# Binding across the sheet of a NUDIX hydrolase

The surface this minibinder covers, on a NUDIX hydrolase from Gammaproteobacteria, is a largely hydrophobic patch of β-strands bordered by loops and helices. The binder lays two helices across it. The structures and binding effects described here all come from computation, and none is measured.

Target sequence: MSQPSSAFCVPKVAALAITYHDDKLLLIQRGKEPQLGRWGFPGGSVHAGEALVDAARRELLEETHVHAEPEQIVGVIEVNEFDANGQHHHYVLIAVLCQYQSGTAQADDDAMACQWIQMAHILSNPSAYIDHVGVLTQQIAPLINEPIPFRPVR

Starting binder: SQIQRVLKEAAEFREKAIARYKRQLASGKLGERKEKRTRRMKRVAEIQYDKIKALLKRVKAAEAQ

Co-folded model of the target and the binder:
Amino acid sequence: MSQPSSAFCVPKVAALAITYHDDKLLLIQRGKEPQLGRWGFPGGSVHAGEALVDAARRELLEETHVHAEPEQIVGVIEVNEFDANGQHHHYVLIAVLCQYQSGTAQADDDAMACQWIQMAHILSNPSAYIDHVGVLTQQIAPLINEPIPFRPVR
Amino acid sequence: SQIQRVLKEAAEFREKAIARYKRQLASGKLGERKEKRTRRMKRVAEIQYDKIKALLKRVKAAEAQ
Repeated sequence: MSQPSSAFCVPKVAALAITYHDDKLLLIQRGKEPQLGRWGFPGGSVHAGEALVDAARRELLEETHVHAEPEQIVGVIEVNEFDANGQHHHYVLIAVLCQYQSGTAQADDDAMACQWIQMAHILSNPSAYIDHVGVLTQQIAPLINEPIPFRPVR
Repeated sequence: SQIQRVLKEAAEFREKAIARYKRQLASGKLGERKEKRTRRMKRVAEIQYDKIKALLKRVKAAEAQ
């Protein structure tokens, strides 16, 4: 039974909310596996019947008390790995760029902490964050500085 | 299945973004700097659209077994 289950199972799908305000992105410190204690974007599973952009909004609000407007998808990341306990994690993470609207960031739900972090700090120290954080930040920095936004689905 | 539905939704989101960038580029109203950035954003959206479609194909095949 050493074969990975990726050939025989359907991955779970989750939304990540990449929320920007000025030159900063909102990150949370994960309060559960996988990547417990690492800093990453707010996010979680898309519920049955729930639109992708609504899942991003909801998870952001639940974990940080922040309201933001989804603008576009900026990444699709497949996670297919086994953790130290032999538990398989197979997810498709869909990263949704969101513009800050309101709320004071406050960690809640499964988040241990949350913080607005300058994109420049992320880019200069990407190993301090979950692996996809630096890659995604590099891709979105030019979009935020001179945005030509796709109008959000409302 | 839920993952197929979400992947289709994501693909539509990217397809609409590509269409919008195409219209902006065709308008003739962008300055040189904005035109260059819009072309880059369109390319990113196209890459992600292709990635989503490839994932959808794999998921459909897995669920058909």

Every mutation is in the binder. Each mutant is built on and compared with the running best, initially the starting design.

## Helix 2 and the strand beneath it

What happens when glutamine 2 goes to asparagine, methionine 41 to arginine, valine 44 to threonine and glutamine 48 to glutamate? Predicted affinity rises sharply, and this mutant becomes the running best. Met41 only rested against target Leu143. In a shifted pose, Arg41 keeps that contact, forms a salt bridge with target Glu71 and adds hydrogen bonds, including to Tyr20 and the Leu143 backbone. Thr44 gains packing against target Val74 and Leu143, Glu48 trades a bond to the Val74 backbone for one to Gln139, and Asn2 preserves the bond to the Val46 backbone. Credit cannot be divided here.

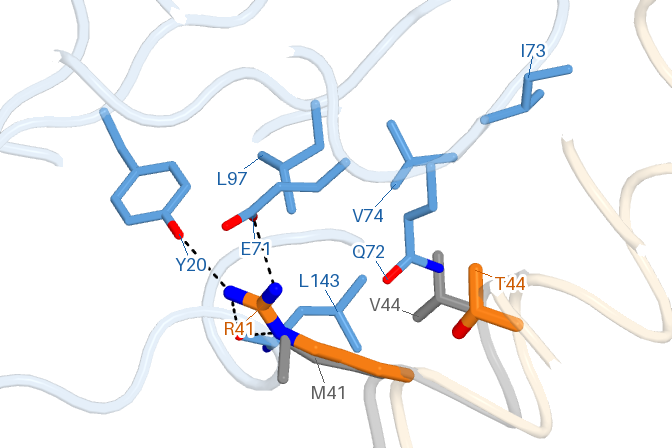
Methionine 41 to arginine and valine 44 to threonine, with old side chains gray, new ones orange and target residues, including Tyr20, Glu71 and Leu143, blue. These views use one predicted model apiece and draw its polar contacts as dashes; the text follows the consensus of the predictions, so the two can differ.

How does the binder fare with arginine 41 to leucine, glutamate 48 to aspartate, lysine 51 to arginine and leucine 55 to tyrosine? It ranks lower. Leu41 retains only packing against target Leu143, and the shorter Asp48 no longer reaches target Gln139. Contacts at 51 and 55 hardly change, so the lost polar bonds are the likelier cause.

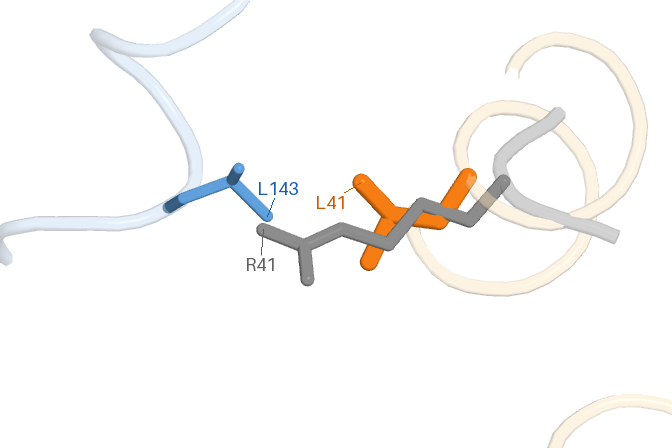
Arginine 41 to leucine, beside target Leu143.

What follows from alanine 10 to serine, arginine 58 to leucine and glutamate 63 to threonine? A large predicted loss, with no reliable pose. Serine brings a hydroxyl near the target's hydrophobic Ile73, and leucine cannot replace Arg58's salt bridge to target Glu78. Either might contribute.

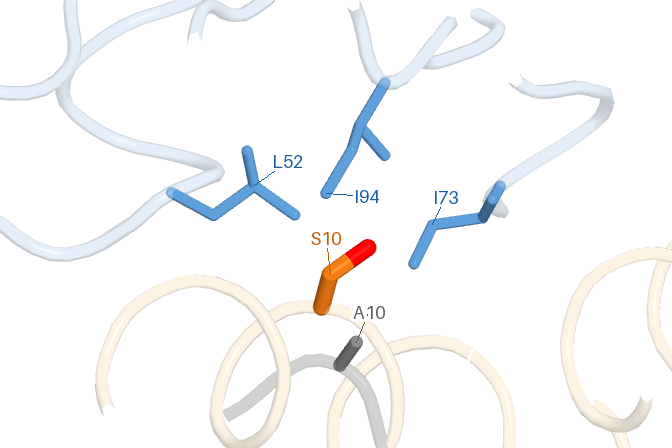
Alanine 10 to serine, laid onto the earlier pose near target Leu52, Ile73 and Ile94.

Where do phenylalanine 13 to leucine, arginine 33 to alanine, arginine 41 to methionine and threonine 44 to valine leave the design? It ranks about the same, and the running best stays. Met41 gives up the polar network, and the other mutated positions lose packing. The pose shifts, however, and binder Arg14 and Lys51 gain hydrogen bonds to the target backbone, which may compensate.

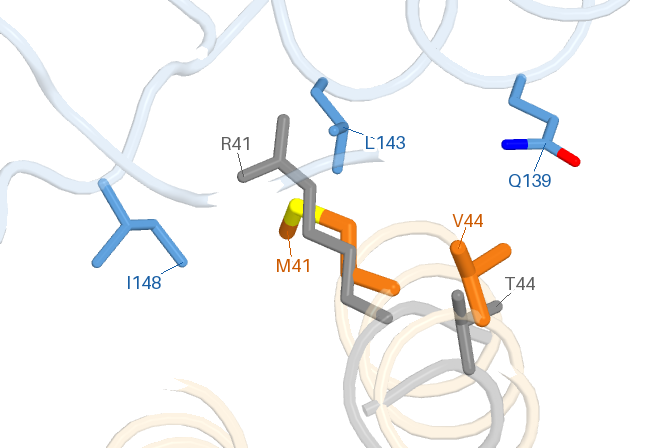
Arginine 41 to methionine and threonine 44 to valine, with target Gln139, Leu143 and Ile148.

## The loop beside helix 1 and the face of the sheet

What is the effect of glutamate 9 to arginine, alanine 17 to glycine and leucine 56 to lysine? They are predicted to weaken binding greatly, and the binder's placement becomes uncertain. Glu9 had hydrogen-bonded to the backbone of target Leu52, at the start of a helix, where an acidic group typically suits the exposed amides. Reversing that charge may hurt, as may a flexible glycine within the binder's helix.

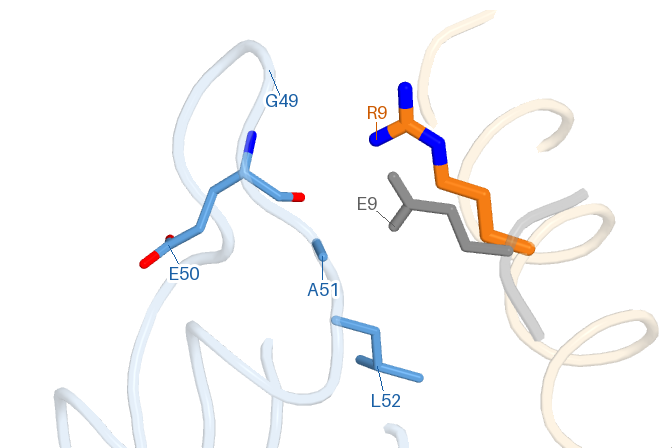
Glutamate 9 to arginine, near target Gly49, Glu50, Ala51 and Leu52.

How do asparagine 2 to glutamine, arginine 5 to tyrosine, lysine 51 to tryptophan and valine 59 to aspartate perform? This mutant ranks far lower and lacks a dependable pose. Arg5 had bonded to the backbone of target Glu50, which tyrosine may not manage. Trp51 could also crowd the target's strand, and Asp59 puts negative charge near target Glu78.

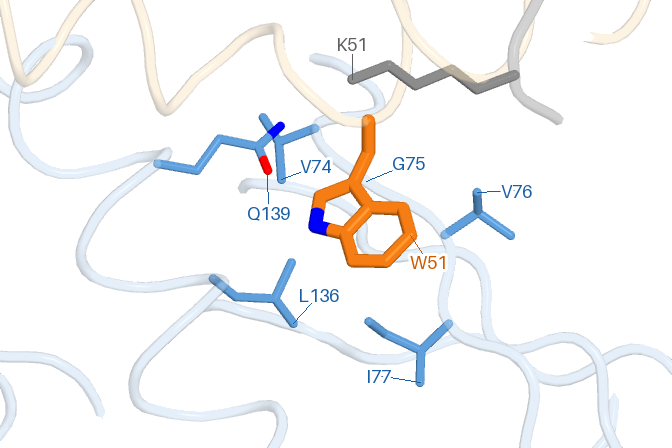
Lysine 51 to tryptophan, laid onto the earlier pose near target Val74, Val76 and Gln139.

What about arginine 5 to tyrosine with arginine 40 to phenylalanine and isoleucine 52 to tyrosine? Predicted affinity falls steeply, and no convincing pose emerges. Ile52 had nestled against target Ile73, Val76 and Ile94, where a ring may be too bulky. Tyr5 is also suspect, being shared with the previous mutant.

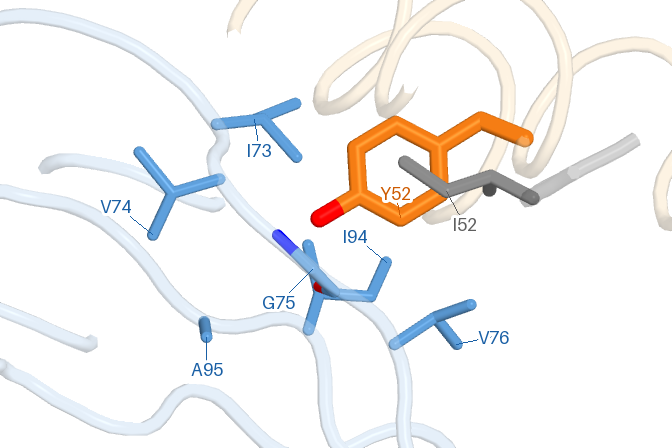
Isoleucine 52 to tyrosine, laid onto the earlier pose near target Ile73, Val76 and Ile94.

## The edge of the sheet and the neighbouring helix

What comes of phenylalanine 13 to leucine, arginine 33 to glycine and arginine 40 to alanine? A predicted gain, and the running best now carries all three. Leu13 keeps target Val53 and Ile73 from phenylalanine's broader footprint, while Gly33 and Ala40 give up packing against target Ile148 and Pro142. The contacts do not explain the gain.

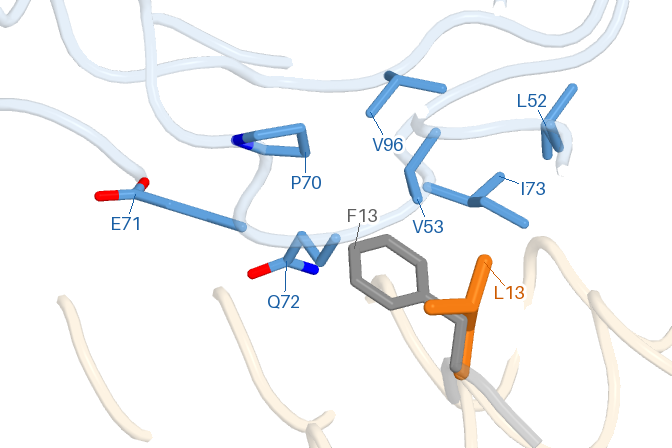
Phenylalanine 13 to leucine, among target Val53, Gln72 and Ile73.

What does arginine 41 to methionine do on its own? It is predicted to weaken binding. Methionine still meets target Leu143, but the salt bridge and hydrogen bonds vanish and the pose shifts. This isolates a benefit of arginine, probably its polar network, and suggests that other changes masked the cost in the earlier Met41 mutant.

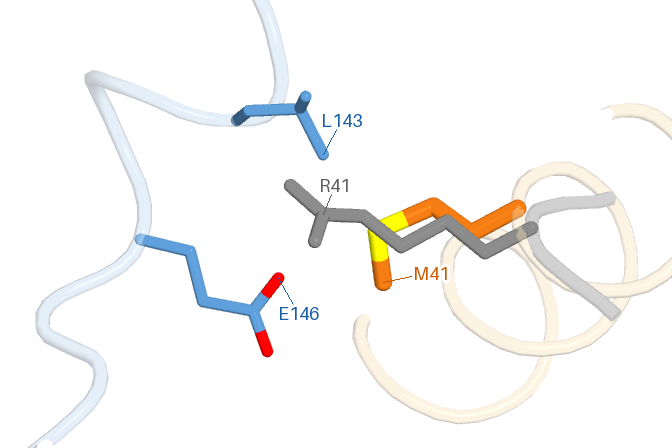
Arginine 41 to methionine, with target Leu143 and Glu146.

And arginine 14 to asparagine? Predicted affinity rises, making this the running best. Arg14 had no persistent target contact in the preceding best, whereas Asn14 lies against target Ile73 and hydrogen-bonds to its backbone. A short amide seems well suited to the exposed edge of a strand.

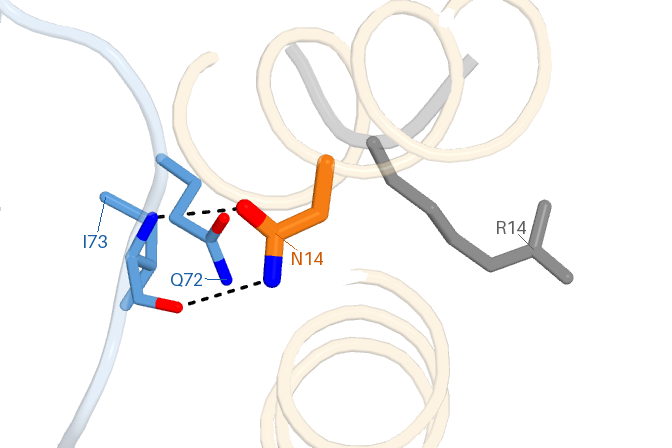
Arginine 14 to asparagine, beside target Gln72 and Ile73.

How does a mutant with arginine 37 to valine, glutamate 48 to tyrosine and glutamate 63 to leucine compare? It ranks about level and is not kept. Val37 retains target Leu143 but loses Ile144 and Asn145, and Leu63 leaves target Val10. Tyr48 still bonds to target Gln139, suggesting that reach matters more than charge there.

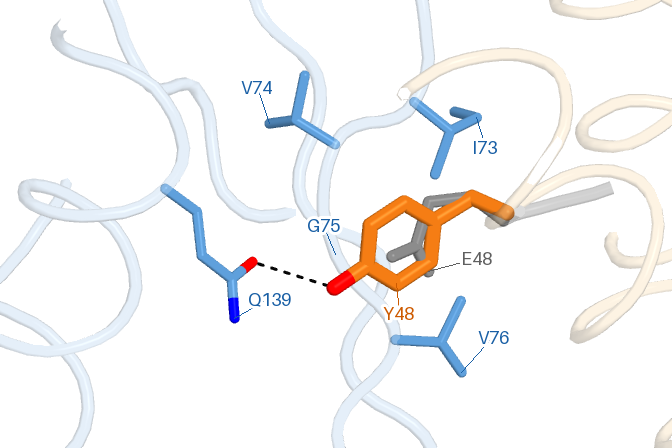
Glutamate 48 to tyrosine, with target Val74, Gly75 and Gln139.

What results from asparagine 14 to glutamine, tyrosine 21 to histidine and glutamate 48 to aspartate? A predicted loss, with a shifted pose. Gln14 keeps the bond to target Ile73 and adds one to Gln72. But His21 loses tyrosine's hold on that same Gln72, and Asp48 loses its target contacts altogether, so these shorter side chains are the more plausible cause.

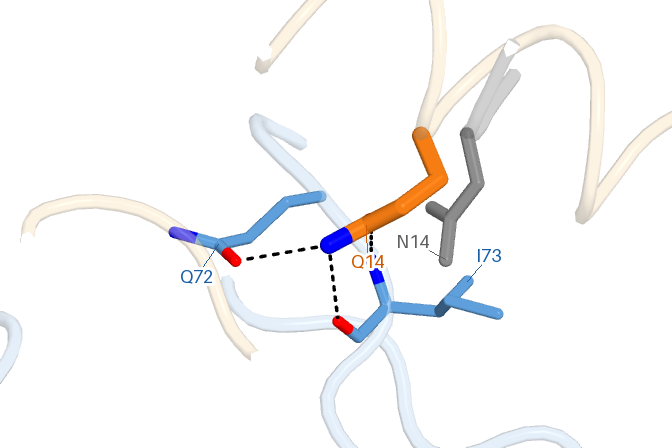
Asparagine 14 to glutamine, beside target Gln72 and Ile73.

Where does the design land with alanine 17 to glycine, arginine 37 to lysine, alanine 62 to lysine and glutamate 63 to phenylalanine? It ranks lower. Lys37 keeps only target Ile144, dropping Leu143 and Asn145, although Lys62 gains a bond to the target's Phe8 backbone and Phe63 still meets Val10. Since Val37 also shed contacts without evident cost, Gly17 may matter by loosening helix 1.

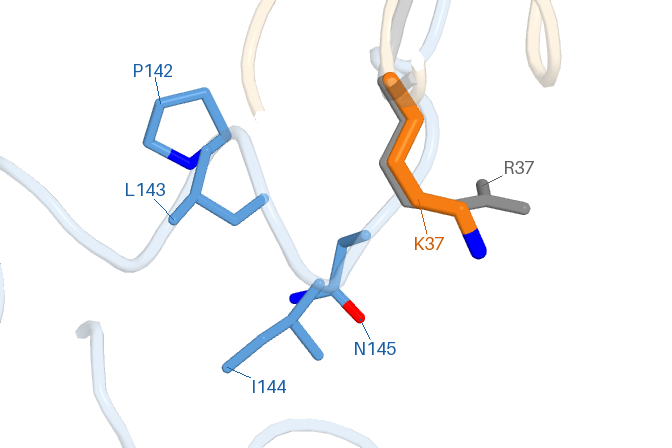
Arginine 37 to lysine, near target Leu143, Ile144 and Asn145.

## The binder's ends and the flanks of the site

Does isoleucine 3 to methionine make a difference? Predicted affinity is essentially unchanged, so isoleucine stays. Methionine covers the same target Pro11, Val13 and Val92 and adds Lys12, suggesting that either hydrophobic shape serves.

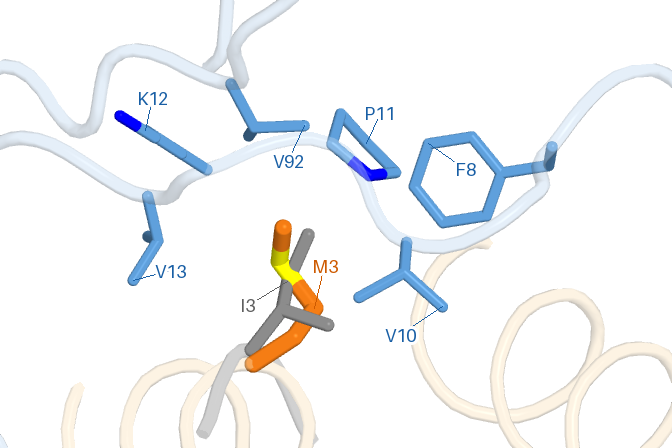
Isoleucine 3 to methionine, among target Pro11, Lys12, Val13 and Val92.

How about valine 6 to isoleucine? The mutant ranks much the same and is not carried forward. Both side chains sit against target Val13, Val46 and Leu52, so the extra carbon finds no new partner. Binder Asn2 also loses its bond to the target backbone.

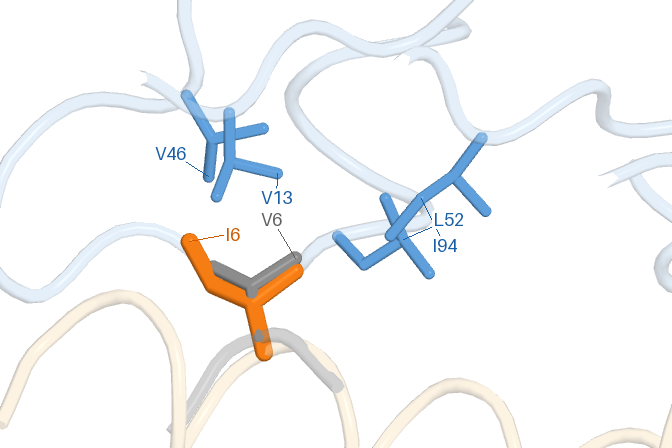
Valine 6 to isoleucine, among target Val13, Val46 and Leu52.

What changes with arginine 58 to lysine? There is no clear predicted gain or loss, and arginine stays. The salt bridge to target Glu78 disappears, so that pairing appears to contribute little.

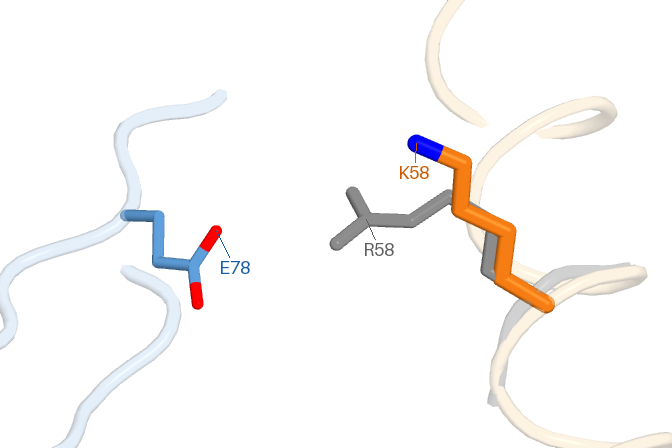
Arginine 58 to lysine, near target Glu78.

What do glutamate 9 to proline, arginine 37 to methionine, glutamate 48 to aspartate and alanine 62 to valine yield? Predicted affinity falls a long way, leaving no trustworthy pose. Proline cannot make Glu9's bond to target Leu52 and tends to break helices, while Asp48 has repeatedly fallen short of target Gln139. Neither is isolated here.

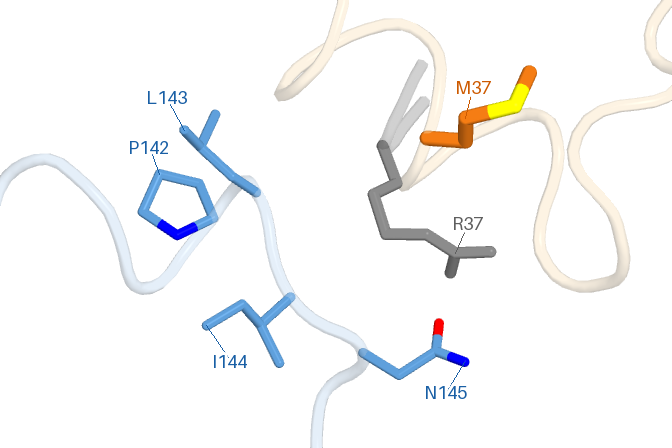
Arginine 37 to methionine, laid onto the earlier pose near target Leu143, Ile144 and Asn145.

How do glutamate 9 to valine, alanine 40 to valine and arginine 41 to tyrosine turn out? They bring a large predicted loss. Val9 loses the bond to target Leu52, Val40 makes no lasting contact, and Tyr41 merely leans on target Pro142 and Leu143. Removing polar anchors from both binder helices probably explains the drop.

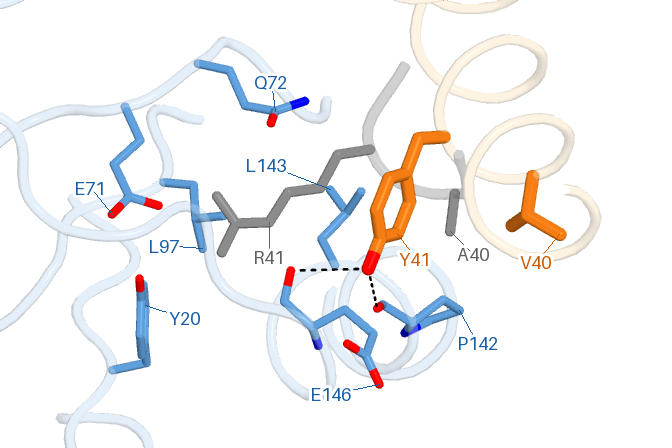
Arginine 41 to tyrosine and alanine 40 to valine, with target Tyr20, Glu71, Pro142 and Leu143.

## The whole interface

The overall best is the mutant that introduced Asn14. It also carries Asn2, Leu13, Gly33, Ala40, Arg41, Thr44 and Glu48, and ranks far higher than the start, with a confidently modelled interface.

Final binder: SNIQRVLKEAAELNEKAIARYKRQLASGKLGEGKEKRTRARKRTAEIEYDKIKALLKRVKAAEAQ

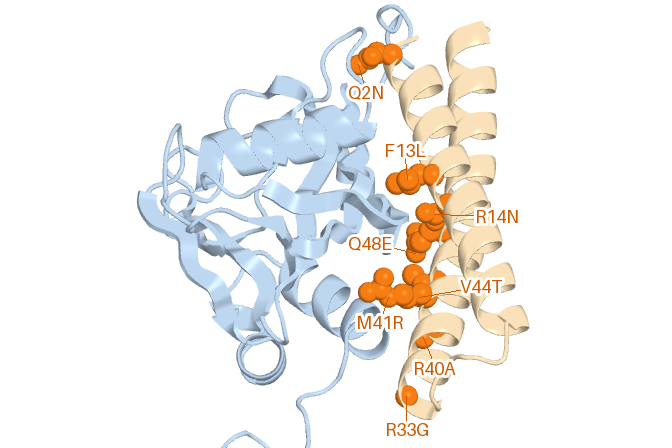
The final complex, with the target pale blue, the binder pale orange and side chains that differ from the start as orange spheres.

The predictions favor hydrophobic packing ringed by well-placed polar groups. The clearest preferences, each supported by a single mutation, are binder Arg41, reaching target Tyr20 and Glu71, and Asn14, bonding to the target's Ile73 backbone.

Combined mutations give weaker evidence for keeping binder Glu9 at the target's Leu52 backbone, Arg5 at its Glu50 backbone, and a side chain at 48 long enough to reach its Gln139. Aliphatic residues at binder positions 3, 6, 13 and 52 cover the hydrophobic patch, with some freedom at 3 and 6, while the salt bridge from 58 looks dispensable.

The predictions argue against methionine at binder position 41 and, less directly, against leucine or tyrosine there, aspartate at 48, glycine at 17, tyrosine at 5 or 52, and replacing Glu9.